User: The target is a Mor transcription activator family protein from Desulfovibrio: MYVSAAELNQVLGDFSARALLDKYGGARVYVPERPYTGHELEKLLGMHALAALCGEYGGMKIDLPRDAPVQVKKKNIIALLQQGESLCKIAMTLGVTRRYVQVVKASMRPQKTRQLKLF

The starting antibody Fv, numbered sequentially along its heavy (H:) and light (L:) chains, is: VH: EVQLQESGPSLVKPSQTLSLTCSVTGDSITSTYWNWIRKFPGNKLEYMGYIDTDGDTDYSPSLKSRISITRDTSKNQHYLQLNSVTSEDTATYYCASNGPGVGRYFDYWGQGTTLTVSS VL: DIVMTQSHKFMSTSVGHRVSITCKASQDIRKRVAWYQQKPGQSPKLLIYWAYARDTGVPDRFTGSGSGTDFTLTISNVQSEDLADYFCQQFNPNTVTFGGGTKLEIK

In silico complex, binder last:
Amino acid sequence: MYVSAAELNQVLGDFSARALLDKYGGARVYVPERPYTGHELEKLLGMHALAALCGEYGGMKIDLPRDAPVQVKKKNIIALLQQGESLCKIAMTLGVTRRYVQVVKASMRPQKTRQLKLF
Amino acid sequence: EVQLQESGPSLVKPSQTLSLTCSVTGDSITSTYWNWIRKFPGNKLEYMGYIDTDGDTDYSPSLKSRISITRDTSKNQHYLQLNSVTSEDTATYYCASNGPGVGRYFDYWGQGTTLTVSS
Amino acid sequence: DIVMTQSHKFMSTSVGHRVSITCKASQDIRKRVAWYQQKPGQSPKLLIYWAYARDTGVPDRFTGSGSGTDFTLTISNVQSEDLADYFCQQFNPNTVTFGGGTKLEIK
Repeated sequence: MYVSAAELNQVLGDFSARALLDKYGGARVYVPERPYTGHELEKLLGMHALAALCGEYGGMKIDLPRDAPVQVKKKNIIALLQQGESLCKIAMTLGVTRRYVQVVKASMRPQKTRQLKLF
Repeated sequence: EVQLQESGPSLVKPSQTLSLTCSVTGDSITSTYWNWIRKFPGNKLEYMGYIDTDGDTDYSPSLKSRISITRDTSKNQHYLQLNSVTSEDTATYYCASNGPGVGRYFDYWGQGTTLTVSS
Repeated sequence: DIVMTQSHKFMSTSVGHRVSITCKASQDIRKRVAWYQQKPGQSPKLLIYWAYARDTGVPDRFTGSGSGTDFTLTISNVQSEDLADYFCQQFNPNTVTFGGGTKLEIK
């Protein structure tokens, strides 16, 4: 089952989704039916994030996207734009395209953020 | 260790505005979502709303017209304001931190402060 | 609104026994349930999240089960300190509601 980066952000929050994709991006991962201490995913994400992943995908093999969650980078882009940083510097700092920074700038009436997991 | 403490008046007259403070120690109020929950006489719990890491709020539909949640990051405090109170607002009020996951479940709770609305 | 129903307002048991507290959701909430304990004179304490996961420091005699609409908190080997109100809570997207609570009394 393929899981998009946007869905991972909704299930895990931006920080945990980033951590998962940094280690397992582009891989197929088995999600245990129930969370437990000592699992590799518990060590990577913590128990709350593993519990969320198990709650949504327990007992499934999920195919992860190759790239980092766009939502983390969008928030950081907005913050740097509000501080007056140049588009080129933002793109280099965050590892995104200048075109994507321009798209984010054009959308700078931010909508209400989703509930986010914070570690 | 995260600790939360509610403070404010114990008695308010009908039609007045309730104002409560949640003081947080052991973590920054920018680290997670912060929530208000109240418990009525008769043991019923009601979720009121949250303030997120960016300072954005969302409120229960039944309270949306009368509620405001704000914060002061320099004091590490959140505030609940409830306008036009009636005797039906008599309750114990709790502030609570969101668990580290995306789901809205609450891992740390304040002591609670009891408010009576009476003429 | 998603209504969470705890059909037993009161339950009574003895030390060392096993008790099961039930909670029914008015619609499928998958595993999006949490359980809280509130001892007399205290604030609620998180016991279980995502139907099965125990919060840090919660004894393993507390277990959660269920999926969909029917959820159970089971307390094995009940201790005298387990005297409390127990609440279920759903956390479907954009909504939070609590069950009416079950008061556990210890003989």

Advisor: The structures and binding effects discussed here are a model's plausible estimates, not measurements.

User: For binding, is H:V102Y an improvement or a regression?

Advisor: A predicted regression. In CDR-H3, H:V102 rests against target V11 and L12, whereas the tyrosine variant cannot be placed reliably. A compact side chain may suit this hydrophobic patch better than a large ring.

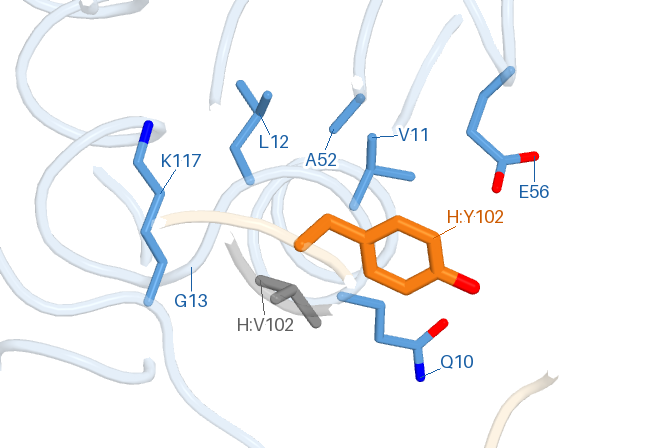
H:V102Y overlaid on the earlier pose near target V11 and L12, with the old side chain gray, the new one orange and target residues blue. The close-ups each come from a single predicted structure, whose polar contacts are dashed; only those that persist from model to model count as bonds in the text.

User: Does H:D107L weaken or strengthen the association?

Advisor: It strengthens it greatly in the prediction, and this variant becomes the working design. The pose shifts, but neither side chain at this CDR-H3 position makes lasting target contact. Replacing a charge with a hydrophobic group might help the loop settle.

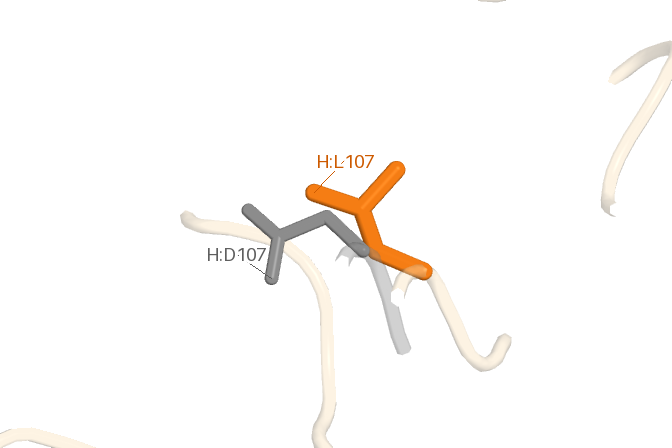
H:D107L, with no target residue close enough to draw.

User: Does L:A51V bind more tightly than the working design?

Advisor: Yes, much more tightly by prediction, so it is carried forward. Neither residue engages the target, but the pose moves and neighboring L:Y52 gains packing against target P35. The larger valine may help position CDR-L2.

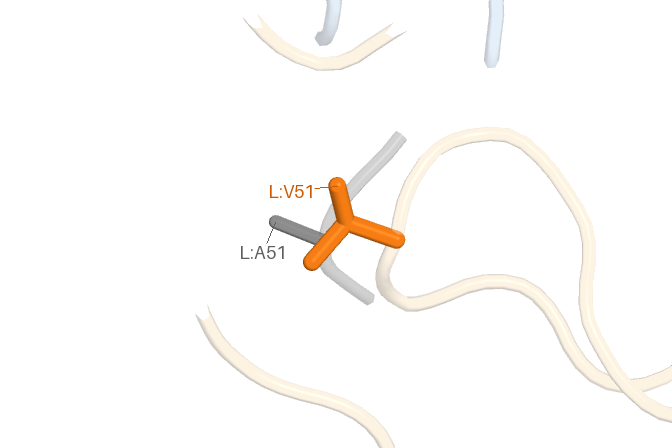
L:A51V, with no target residue within drawing range.

User: Would H:W34S+H:V102Y be a stronger or weaker candidate?

Advisor: Weaker, the model suggests. H:34 in CDR-H1 has no steady target contact either way. H:102 trades target V11 for Q10, L12 and G13, and H:L107 reaches target H48 in the shifted pose. These gains bring no net benefit; the tyrosine, the loss of tryptophan's bulk, or both could be responsible.

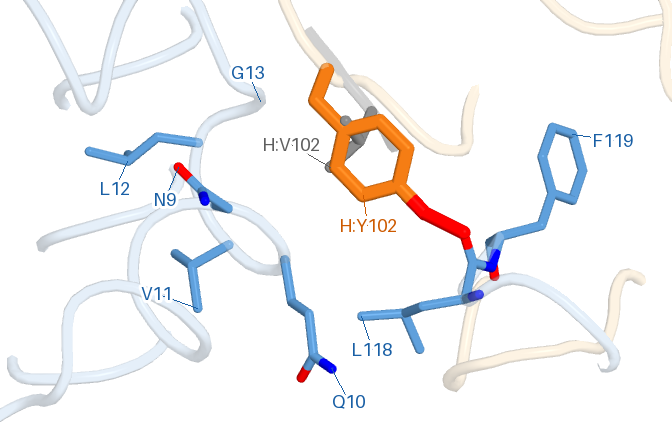
H:V102Y beside target Q10, V11, L12 and G13.

User: Is H:G99K+L:V33F a step forward or back?

Advisor: A predicted step forward, and both changes join the working design. Unlike the glycine, H:K99 packs against target H48, plausibly through its long aliphatic stem. L:33 in CDR-L1 stays out of contact.

CDR-H3 also repositions. H:G101 gains a backbone-to-backbone hydrogen bond with target G13, and H:V102 leaves target V11 for H48 and A49, while H:P100 and H:Y105 stop packing on H48. Neither change can be credited alone.

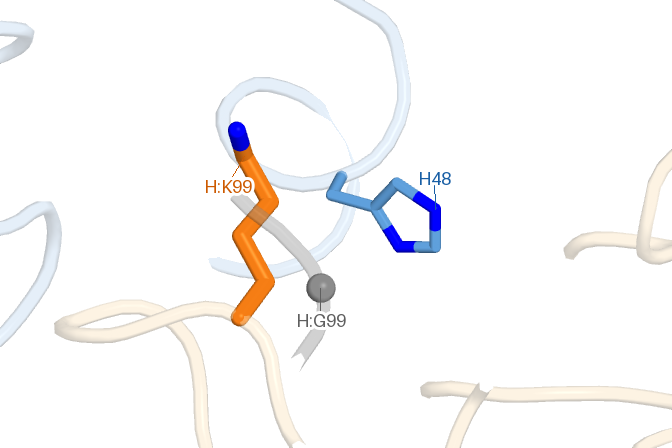
H:G99K beside target H48.

User: Does H:Y33Q+L:V96L loosen or tighten the association?

Advisor: Neither, as modelled, so it is not adopted. H:33 in CDR-H1 loses target L118 and L:96 in CDR-L3 loses target F119, while H:Y105 regains packing on target H48. Either that compensates, or these contacts with the target's tail matter little.

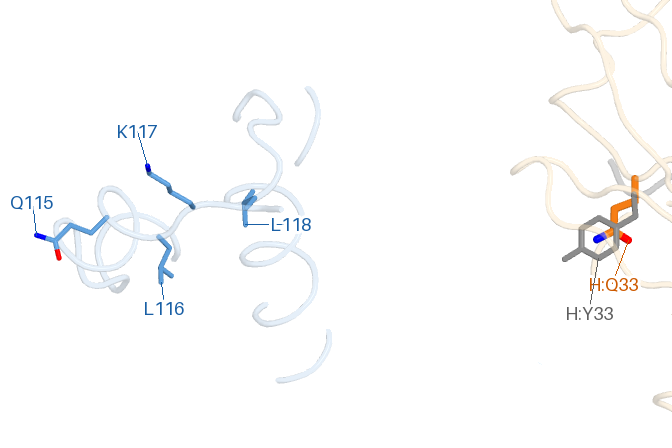
H:Y33Q near target L116, K117 and L118.

User: Does H:Y50W+L:Y52G hold the target more tightly?

Advisor: No, far less tightly in the prediction. H:Y50 in CDR-H2 lies against target F119, but tryptophan only grazes R114, K117 and F119 as the pose shifts. Glycine at L:52 removes the ring that covered target R34 and P35. Either loss of packing could explain the drop.

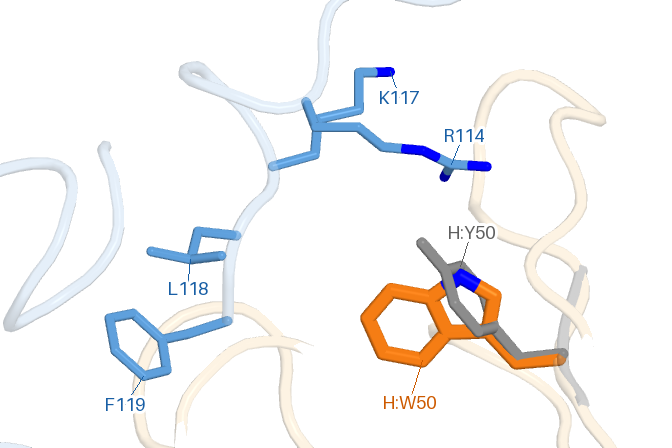
H:Y50W near target R114, K117 and F119, with the old binder overlaid on the new pose.

User: Would H:D52G+L:A53F make a stronger or weaker binder?

Advisor: A weaker one is expected. H:52 in CDR-H2 has no steady contact before or after. In CDR-L2, L:A53 just brushes target P35 and A51, while phenylalanine packs against both and M47. However, L:Y49 loses M47 and L:Y52 loses P35. The new ring may displace its neighbors, though the glycine could also contribute.

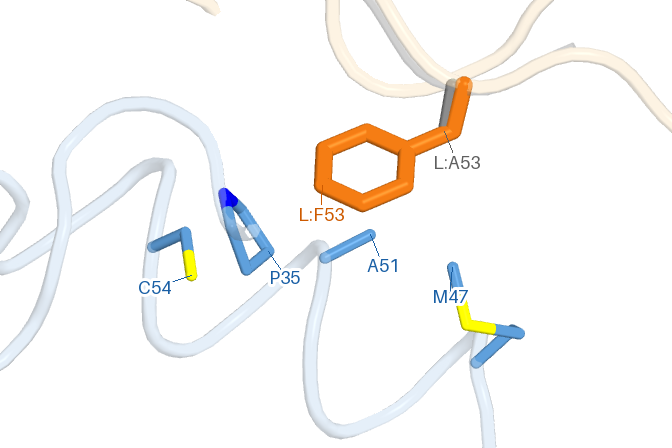
L:A53F among target P35, M47 and A51.

User: Is H:D52N+H:D54G an improvement or a regression?

Advisor: Neither; it is predicted to perform on par, and the working design stays. H:52 remains out of contact, and H:54 loses only a glancing touch with target R114. These CDR-H2 charges seem dispensable.

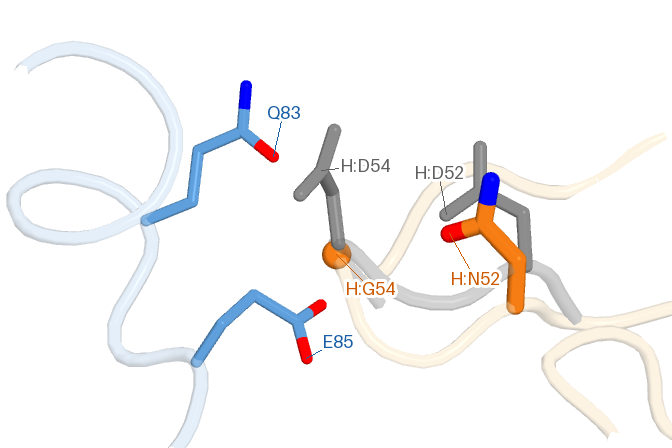
H:D52N+H:D54G near target Q83 and E85, with the old binder overlaid on the new pose.

User: Does H:D54E weaken or strengthen binding?

Advisor: It does neither in the model and is not kept. The pose shifts, and the longer acid skims target K112 instead of R114, without forming a steady salt bridge.

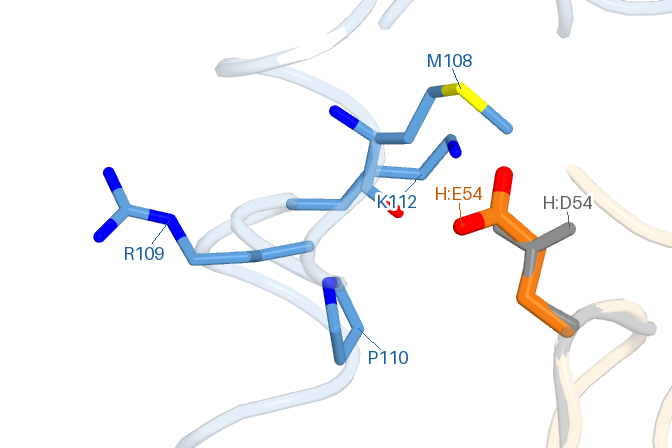
H:D54E near target P110 and K112, with the old binder overlaid on the new pose.

User: Does H:Y105V bind more tightly?

Advisor: No, predicted binding is far weaker. H:Y105 in CDR-H3 hydrogen-bonds to target H48, which the short, nonpolar valine cannot do. The pose shifts, and H:G101 loses its bond to target G13, L:Y49 loses M47 and L:Y52 loses P35. The tyrosine thus appears to steady both chains on the target.

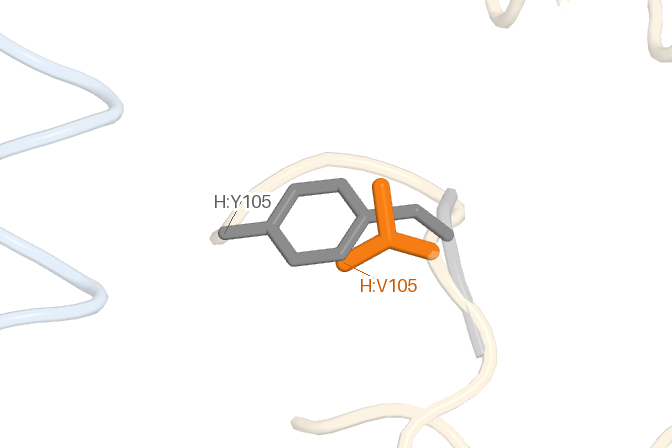
H:Y105V, with the old binder overlaid on the new pose and no target residue near enough to draw.

User: Would H:D54H be a stronger or weaker candidate?

Advisor: It seems equivalent in the prediction, so the working design stands. Histidine gives up the faint contact with target R114 and makes no lasting replacement, again suggesting a tolerant position.

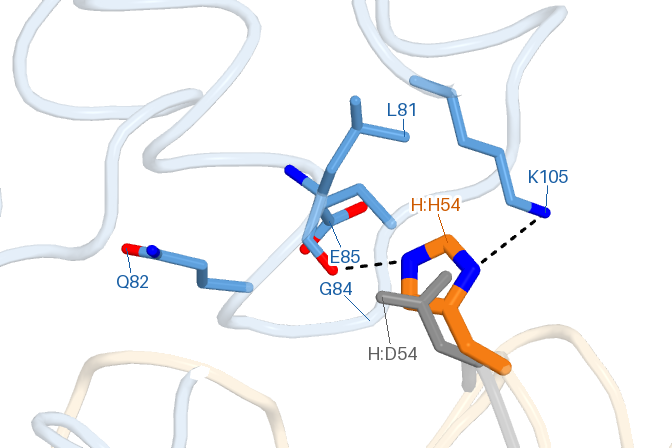
H:D54H near target Q82, G84 and E85, with the old binder overlaid on the new pose.

User: Does H:Y33F+L:R32Y improve on the working design or fall behind it?

Advisor: It is predicted to fall behind. H:33 loses target L118. In CDR-L1, the salt bridge from L:R32 to target E56 becomes a neutral hydrogen bond, L:R30 loses its bond to the E56 backbone, and L:W50 stops packing on E56. Since losing L118 was tolerated in H:Y33Q+L:V96L, the disruption around E56 is the likelier cause, though it is not tested alone.

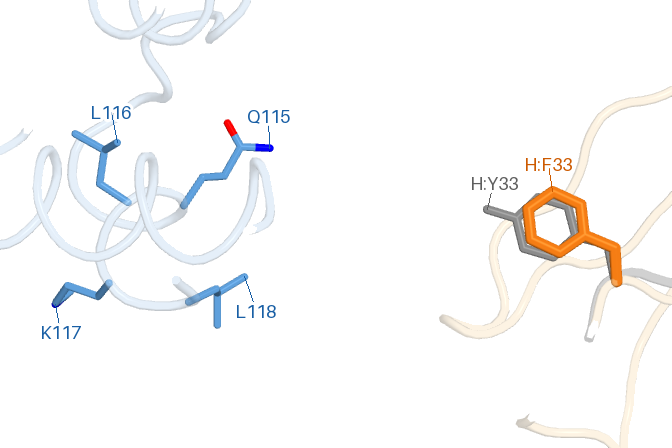
H:Y33F near target L116, K117 and L118.

User: Does L:W50S weaken or strengthen the association?

Advisor: It weakens it sharply in the prediction. L:W50 in CDR-L2 spreads across target A51, A52, G55 and E56, and with serine the model finds no dependable binding arrangement. The small alanines and glycine probably leave a shallow helical surface that a broad ring can cover and serine cannot.

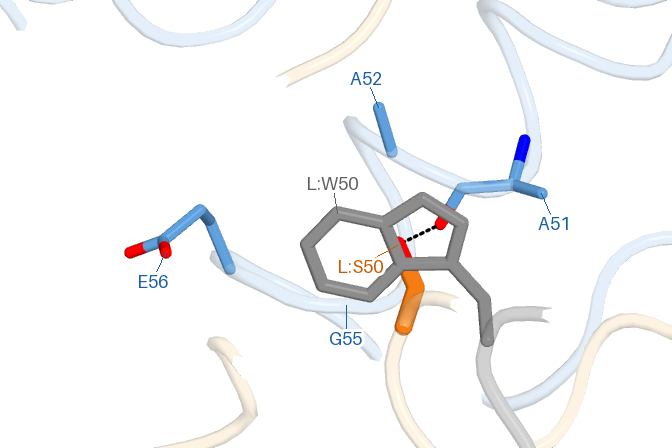
L:W50S facing target A51, A52, G55 and E56.

User: Which design is best overall?

Advisor: The one carrying H:G99K+H:D107L+L:V33F+L:A51V. It is predicted to bind far better than the start, with a confidently modelled interface in which H:L107 also packs on target H48.

Its sequence is: VH: EVQLQESGPSLVKPSQTLSLTCSVTGDSITSTYWNWIRKFPGNKLEYMGYIDTDGDTDYSPSLKSRISITRDTSKNQHYLQLNSVTSEDTATYYCASNKPGVGRYFLYWGQGTTLTVSS VL: DIVMTQSHKFMSTSVGHRVSITCKASQDIRKRFAWYQQKPGQSPKLLIYWVYARDTGVPDRFTGSGSGTDFTLTISNVQSEDLADYFCQQFNPNTVTFGGGTKLEIK

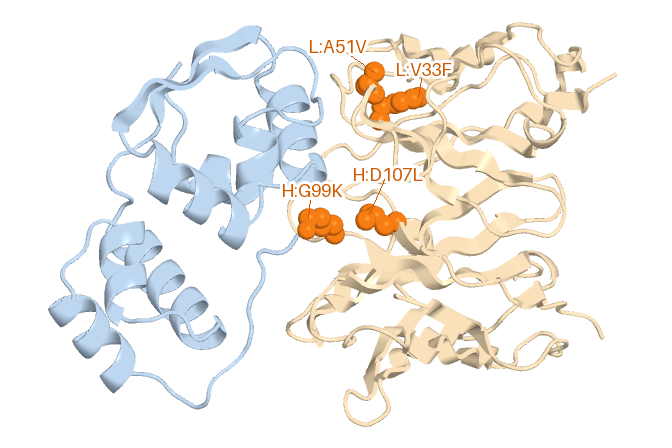
The final complex, with the target pale blue, the binder pale orange and side chains that differ from the start as orange spheres.

User: What does this target want from a binder?

Advisor: The predictions favor covering the target's helical face from M47 to E56. That means a broad aromatic at L:50 over A51, A52 and G55, and a hydrogen-bonding tyrosine at H:105 for H48, with H:K99 and H:L107 packing on the same histidine. They also favor keeping a compact hydrophobe at H:102, the H:G101 backbone against target L12 and G13, and tyrosines at L:49 and L:52 against target M47 and P35.

Positive side chains suit the target's acids, with L:R30 and L:R32 meeting E56 and L:K31 meeting E33. H:Y50 helps cover target F119, although some other tail contacts appear expendable. H:54 tolerates varied side chains, while valine at L:51 helps without touching the target.

The predictions argue most clearly against L:W50S, H:Y105V and tyrosine at H:102. On the less certain evidence of paired changes, they also discourage a bulky ring at L:53, removing the charge at L:32, and replacing the tyrosines at H:50 and L:52.